# Shaping a nanobody against YtxJ

The target is the bacillithiol system redox-active protein YtxJ, from Acidobacteriota: MSQVSSSPQQTAKFNEVFDAGELEELFARSQAAPVVLFKHSLTCPISAYAYREMSRVSAVAVPEIALIIVQHARATANAIVERTGIRHETPQAIILHRGAPIWSASHYDITIDAVEQAVSDHG

The starting binder is a nanobody: EVQLVESGGGVVQPGRSLRLSCAASGFTFDGLADHWVRQAPGKGLEWIGNIRDDGSTSYNPSLKSLVTISRDDSTNTLYLQMNSLRAEDTAIYYCARREARKTSSGVIFSTSWGKGTLVTVSS

The predicted pose of the binder on its target:
């Protein structure tokens, strides 16, 4: 018995964010559609787990994920705290819509299903 | 139920200062931060800044030298001081309170908005 699978759906594309100007553009873009922020630490095993989960999110649900690697852009990670009031954690996913956070999850709460559901429920 | 009412708007000459007030009443779950946001005619929402529960403040970098946010906890009132006003500062100004609720699938945020107060900077 053989079965020919269609091409799998593309997964979300990571776009690394390095500075506060890029972050402000993401807040502006969130006016039109949800924006997913993902704070990641290169040295944290829990963050490695979350990275794998986020890399499997459907591109249909979430075309792009804004990736903030804290070792590359610590000031930008801090700016998210200042702008939103959400305490810093790594890993952490935050969904922005209309210039404001609408959902976040941290550590093992970051799953494919949770992110996709949150975008669908709030997007 | 939280209610937010902005006041202090009106017509002002360029170069002048203006202080806006936002009176809050009602019941809240968890306070995160109180924000000022504005919307110029035909434009999207622009975040001005916030004050957090510990009294610390953060501002949009493009506006940082022109604005100051403060809060009087005894009267439950948020303030926005604006200096050296320009025609481009013409906008409807909103205060907003962000609240958080933990769920099994993450933290959900809700925002209570005021009705807005119009500031027109005109010679």
């Amino acid at each position: 018995m053989s079965q020919v699978s269609s091409s799998p759906q593309q997964t979300a594309k990571f776009n690394e964010v390095f500075d506060a100007g890029e972050l402000e553009e993401l807040f502006a873009r969130s006016q039109a559609a949800p924006v997913v922020l993902f704070k990641h630490s290169l040295t944290c095993p829990i963050s490695a787990y979350a990275y794998r989960e986020m890399s499997r999110v459907s591109a249909v649900a979430v075309p792009e994920i804004a990736l903030i690697i804290v070792q590359h852009a610590r000031a930008t990670a801090n700016a998210i705290v200042e702008r939103t009031g959400i305490r810093h954690e790594t890993p952490q996913a935050i969904i922005l819509h209309r210039g404001a956070p609408i959902w976040s999850a941290s550590h093992y709460d970051i799953t494919i299903d949770a992110v996709e559901q949150a975008v669908s429920d709030h997007g | 139920e939280v209610q937010l009412v902005e006041s202090g708007g009106g017509v002002v000459q360029p170069g002048r200062s203006l202080r806006l007030s936002c009176a809050a009443s009602g019941f809240t779950f968890d306070g995160l931060a109180d924000h000022w946001v504005r919307q110029a005619p035909g434009k999207g929402l622009e975040w001005i800044g916030n004050i957090r529960d510990d009294g610390s403040t953060s501002y949009n970098p493009s506006l940082k030298s022109l604005v100051t946010i403060s809060r009087d906890d005894s009267t439950n009132t948020l303030y926005l001081q604006m200096n050296s006003l320009r025609a481009e500062d013409t906008a409807i100004y909103y205060c907003a309170r962000r609240e958080a609720r933990k769920t099994s699938s993450g933290v959900i945020f809700s925002t209570s908005w005021g009705k807005g107060t119009l500031v027109t900077v005109s010679s």

The site joins two neighboring features of the target: a helix end and loop, from Val81 to Ile86, and a strand, from Ala100 to Ala105. The nanobody meets the first with its CDR1 and CDR2 loops and framework Trp47, and lays CDR3 along the second. Numbering is sequential along each chain and follows no antibody scheme.

Nothing here is measured in a lab; both the structures and the outcomes are computed. Each step makes one or more swaps in the best binder so far, called the reference, and is judged against it.

## CDR3 and the loops beside it

What does L32V/N50V/F109D do to the starting design? The modelled interface deteriorates sharply. In the reference, binder Leu32 rests on target Gly85, binder Asn50 hydrogen-bonds to the backbone of target Glu82 and Arg83, and binder Phe109 lies against target Ile86 and Pro101 through Ser104. The variant cannot be placed reliably. Valine has no side-chain hydrogen bonds to offer and aspartate brings charge to a largely nonpolar patch, so several causes are plausible.

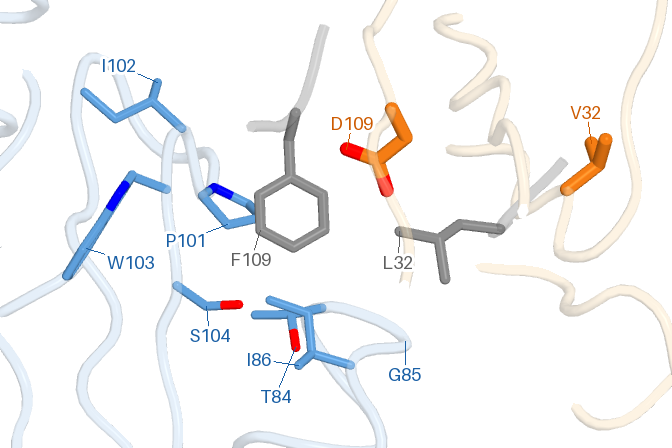
F109D and L32V are laid onto the earlier pose near target Gly85, Ile86 and Pro101 through Ser104, with old side chains gray, new ones orange and target residues blue. Here and below, any dashes link polar atoms that lie close in one sampled model; only those that persist from model to model count as bonds in the text.

How does V107L/I108T/F109L fare? It comes out far behind in the prediction, with no dependable pose. Binder Val107 and Phe109 normally pair backbone to backbone with target Ser104 and Ile102, while binder Ile108 touches target His122. Those hydrogen bonds remain chemically possible, so altered side-chain packing may be the problem.

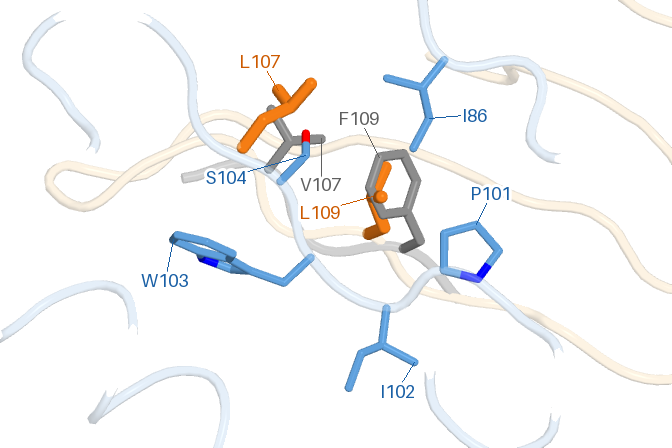
F109L and V107L appear beside target Ile86 and Pro101 through Ser104.

What about V107H alone? It is predicted to be deleterious. Binder Val107 holds target Ser104 through its backbone, as histidine could in principle, yet the variant's placement is uncertain. The contacts do not explain why.

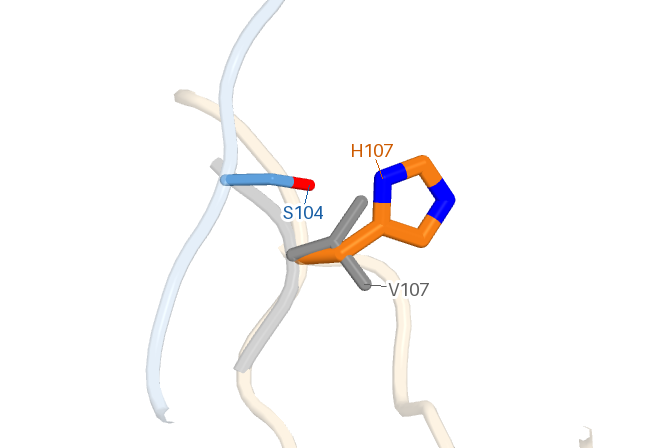
V107H is shown next to target Ser104.

Where does S105G/F109D lead? The pair is computed to be strongly unfavorable, and no clear pose emerges. Binder Ser105 has a backbone hydrogen bond to target Trp103 in the reference, but the broad packing of binder Phe109 seems the greater loss, since aspartate is small and costly to bury.

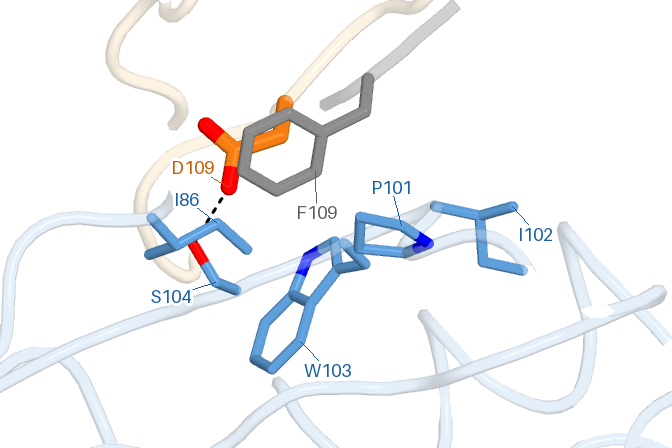
F109D is shown with target Ile86 and Pro101 through Ser104.

What happens with N50Q/R98Y/K102H? The modelled interface deteriorates greatly, leaving no trustworthy arrangement. Glutamine lengthens the binder side chain that bonds to the target's helix end, and tyrosine puts a rigid ring where binder Arg98 meets target Pro101. Either could spoil the fit, whereas binder Lys102 has no consistent contact to lose.

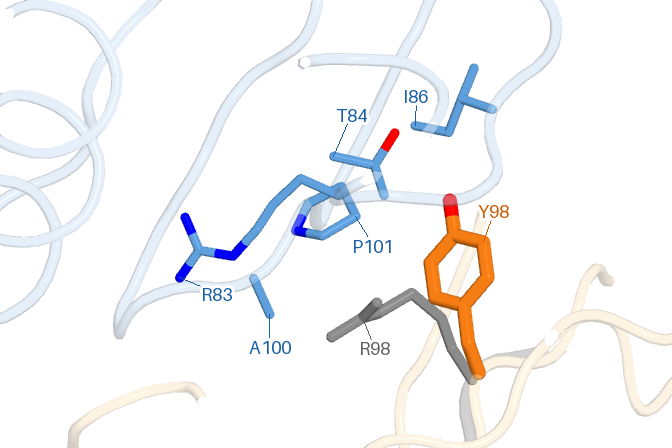
R98Y is laid onto the earlier pose among target Arg83, Thr84, Ile86, Ala100 and Pro101.

How does S58H/R98L/V107W compare? It comes out ahead in the prediction and becomes the reference. Each position keeps its role: binder His58 touches target Glu82, binder Leu98 touches target Pro101, and binder Trp107 pairs with the backbone of target Ser104. Binder Arg52 gains a hydrogen bond to the backbone of target Val81, while binder Ser105 loses its bond to target Trp103. Leucine may suit the nonpolar proline better than arginine does, though its effect is not isolated.

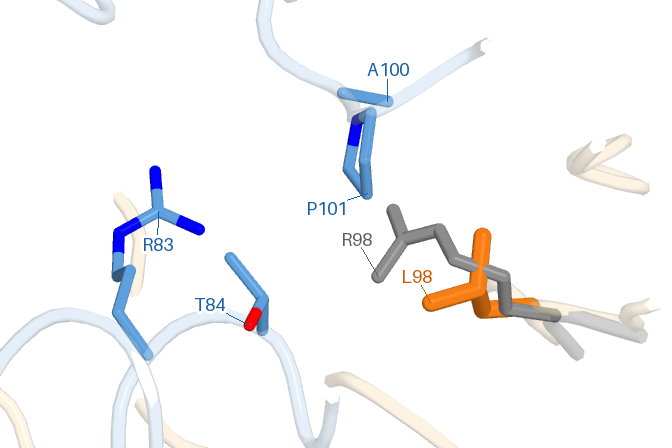
R98L is shown with target Arg83, Thr84, Ala100 and Pro101.

## Along the target's strand

What does F109Y change? The modelled interface improves, and the swap is carried forward. Binder Tyr109 keeps the ring's packing and the backbone pairing with target Ile102, and adds a hydrogen bond to target Ser104. Tyrosine is phenylalanine with a hydroxyl, so the gain probably comes from adding a polar contact while preserving the fit.

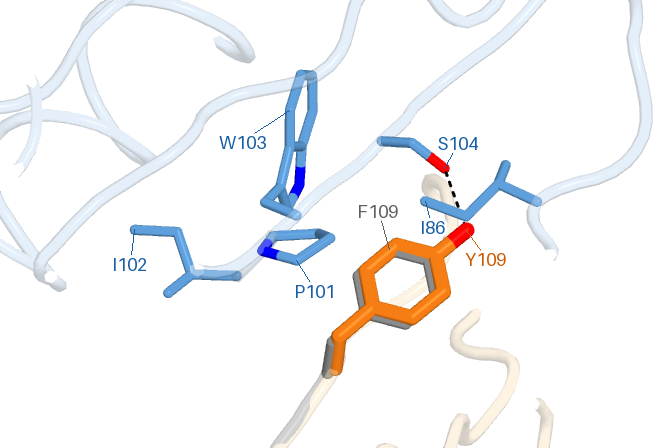
F109Y appears against target Ile86 and Pro101 through Ser104.

And H58S/S105G? This pair is predicted to be beneficial and joins the reference. The restored binder Ser58 still touches target Glu82, and binder Gly105, like the serine before it, only grazes target Trp103, Ala105 and Asp109. Binder Leu32 gains packing on target Gly85 and Ile86, while binder Arg52 gives up its bond to target Val81. Glycine's flexibility might help the loops settle, but either swap could be responsible.

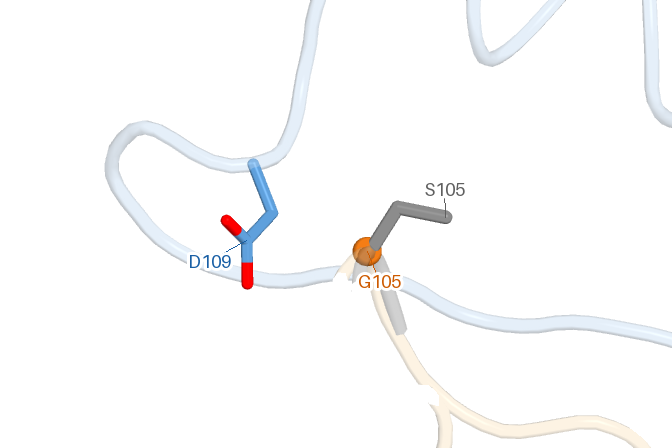
S105G is shown near target Asp109.

What is the effect of Y109K? It is computed to be highly unfavorable. Where the binder's tyrosine covers target Ile86 and the strand, lysine yields no reliable pose. A flexible, charged chain is presumably a poor substitute for a flat ring here, and this time there is no other swap to blame.

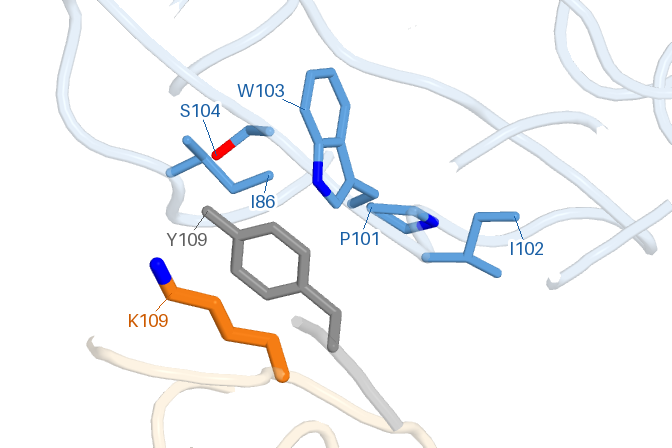
Y109K is laid onto the earlier pose beside target Ile86 and Pro101 through Ser104.

How does S58N/G105L/Y109R turn out? It falls far behind in the prediction, again without a settled pose. The contact with target Glu82 and the flexibility at binder position 105 may both be affected. Still, the lysine result suggests that trading the binder's ring for a positive charge could be enough.

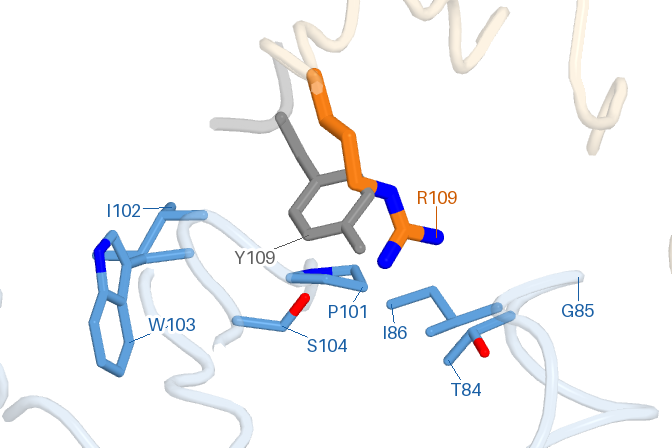
Y109R is laid onto the earlier pose near target Thr84 through Ile86 and Pro101 through Ser104.

What comes of S58H/L98Y/T111I? The modelled interface deteriorates markedly. Binder His58 stays on target Glu82. Binder Tyr98 keeps leucine's contact with target Pro101, reaches target Ala100 and hydrogen-bonds to the backbone of target Gly99. Binder Ile111 presses on the same alanine, which threonine only brushes. However, binder Leu32 and Arg52 lose their packing on target Ile86 and Glu82, respectively. Extra bulk by the strand may loosen the other side of the site.

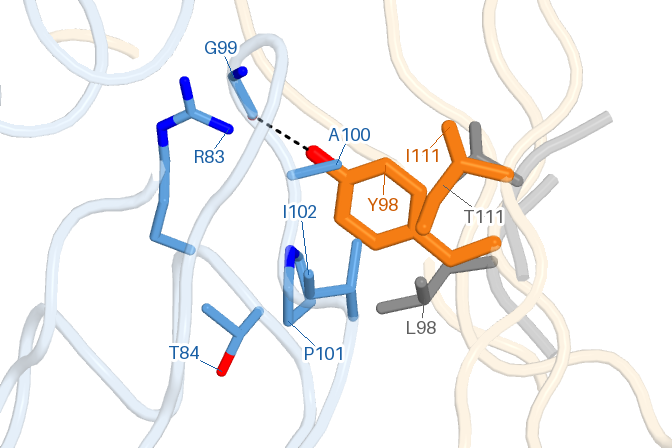
L98Y and T111I are shown with target Arg83, Thr84 and Gly99 through Ile102.

What about S104N/T111W? It is predicted to be strongly deleterious. Binder position 104 remains at the fringe of target Asp109, and binder Trp111 turns a glancing contact with target Ala100 into packing. These contacts do not explain the drop, although position 111 has again grown larger.

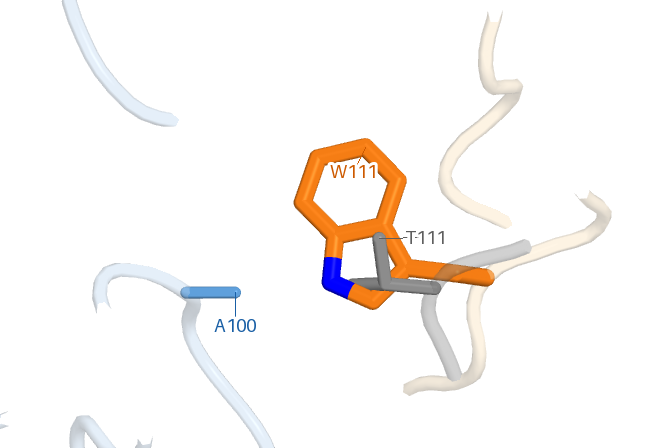
T111W is shown beside target Ala100.

How does R101K/W107T do? It is predicted to be neutral, so the reference stays. Binder position 101 has no lasting contact either way. Binder Thr107 keeps the backbone pairing with target Ser104, and binder Gly105 gains a backbone hydrogen bond to target Trp103. The large ring at binder position 107 therefore seems dispensable.

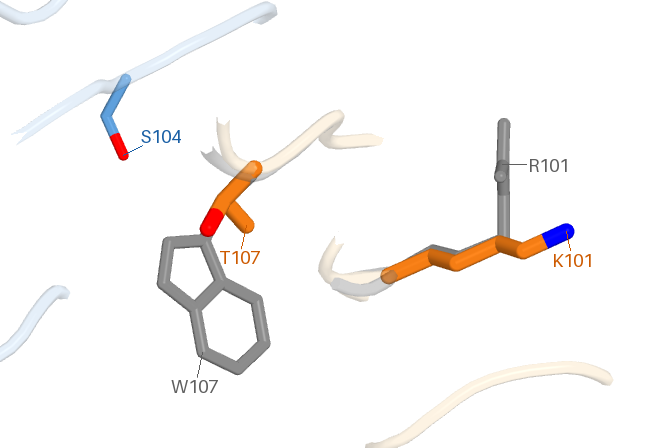
W107T and R101K are shown with target Ser104.

## Around the helix end and the rim

What does L32N/H35Y/T111M bring? It is computed to be very unfavorable, and the binder shifts. Binder Asn32 loses leucine's hold on target Gly85 and Ile86. Binder His35 only skims target Arg83, whereas its tyrosine replacement bonds to the backbone of target Thr84 and packs there and on Pro101. Binder position 111 moves from the edge of target Ala100 onto that proline too.

Further contacts form with target Gln31, Glu82 and Gly85, but binder Arg52 stops packing on that glutamate, binder Trp107 unpairs from target Ser104, and binder Tyr109 leaves target Pro101. The new contacts apparently cannot make up for the old.

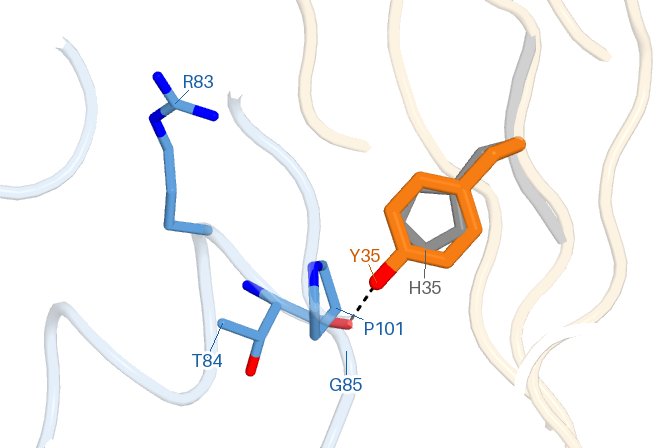
H35Y is shown with target Arg83, Thr84, Gly85 and Pro101, with the old binder laid onto the new pose.

Where does T28S land? It comes out about level in the prediction and is not kept. Neither side chain makes regular contact with the target from this CDR1 position, which fits the lack of effect.

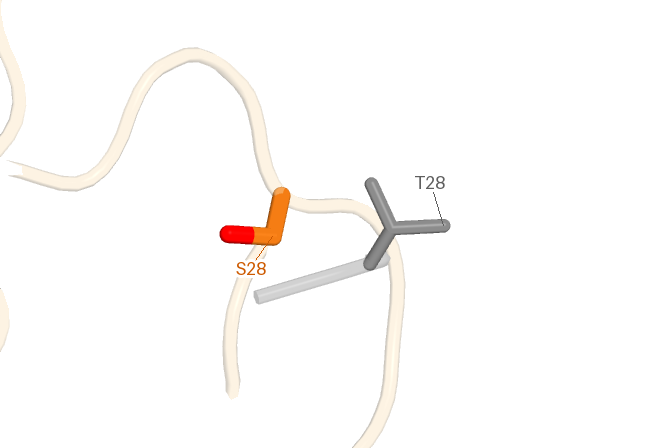
T28S is shown with the old binder laid onto the new pose and no target residue near enough to draw.

What follows from H35D/R52N/S58L? The modelled interface deteriorates severely, with no convincing placement. In the reference, binder Arg52 bonds to the backbone of target Glu82 and lies against that residue and Gly85, while binder Ser58 also touches the glutamate. Asparagine may be too short to stand in for arginine, though the new leucine or the charge at binder position 35 could also contribute.

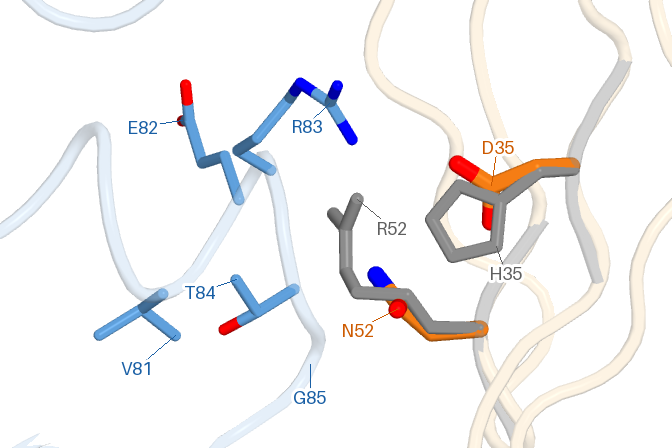
R52N and H35D are laid onto the earlier pose beside target Val81 through Gly85.

How does L32G/S58R compare? It ends up far behind in the prediction. Binder Arg58 adds a salt bridge to its position's contact with target Glu82, but binder Gly32 has no side chain to cover target Gly85 and Ile86. The binder moves, picking up contacts with target Val81, Arg98 and Pro101. Meanwhile, binder Trp107 and Tyr109 lose their backbone pairing with the strand, and the tyrosine slips off target Pro101. Binder Leu32 may help set the orientation, or the new arginine may pull it askew.

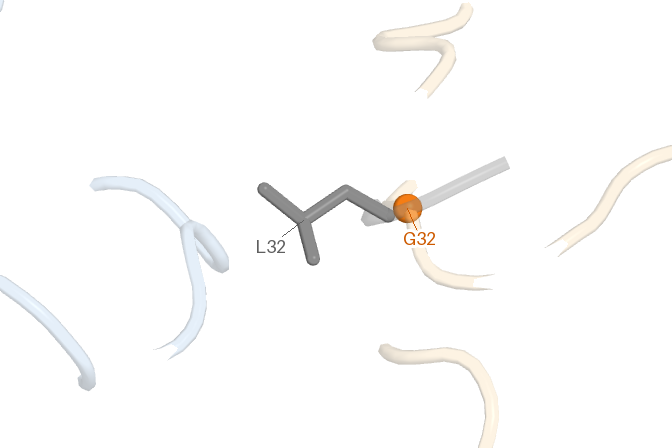
L32G is shown with the old binder laid onto the new pose and no target residue within drawing range.

What does A100E/T103I do? The modelled interface improves, and both CDR3 swaps are kept. Neither original residue has a stable target contact, nor does binder Glu100, and binder Ile103 just brushes target Trp103. An effect on loop shape is possible, but the contacts leave the gain largely unexplained.

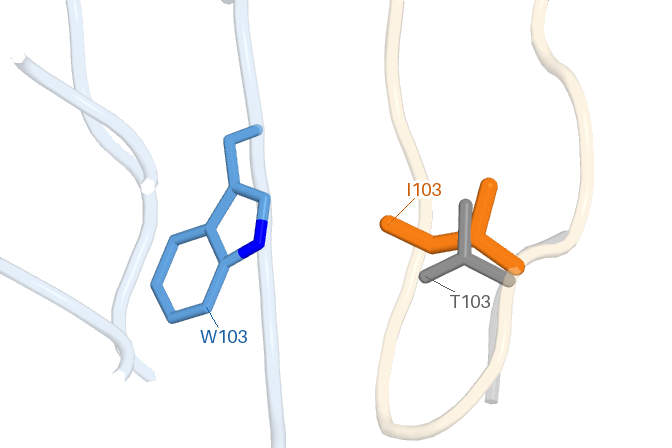
T103I is shown near target Trp103.

## The whole interface

The best design carries R98L/A100E/T103I/S105G/V107W/F109Y and comes out far ahead of the start in the prediction, with a confidently modelled interface.

Its sequence is: EVQLVESGGGVVQPGRSLRLSCAASGFTFDGLADHWVRQAPGKGLEWIGNIRDDGSTSYNPSLKSLVTISRDDSTNTLYLQMNSLRAEDTAIYYCARLEERKISGGWIYSTSWGKGTLVTVSS

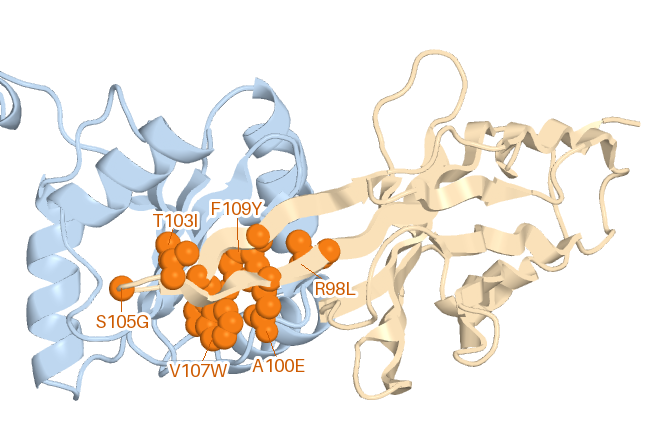
The final complex shows the target in pale blue and the binder in pale orange, with side chains that differ from the start as orange spheres.

Along the strand, the predictions favor an aromatic ring at binder position 109, preferably tyrosine, covering target Ile86 and Pro101 through Ser104 and hydrogen-bonding to that serine. Binder positions 107 and 109 supply the backbone pairing, with valine, tryptophan or threonine workable at 107. Nonpolar binder residues flank them: Leu98 on target Thr84 and Pro101, and Ile108 on target His122.

At the helix end, the favored binder keeps polar Asn50 and Arg52 for bonding to the target backbone. Its Leu32 rests on target Gly85, its small Ser58 on target Glu82, and its Trp47 on target Glu24 and Arg83.

The predictions disfavor charge at binder position 109 and histidine at 107. With less certainty, because the swaps come in groups, they also disfavor tyrosine at 98, bulk at 111, and replacing binder Leu32, Asn50 or Arg52. Overall, they favor holding the helix end and the strand together over adding contacts that disturb either.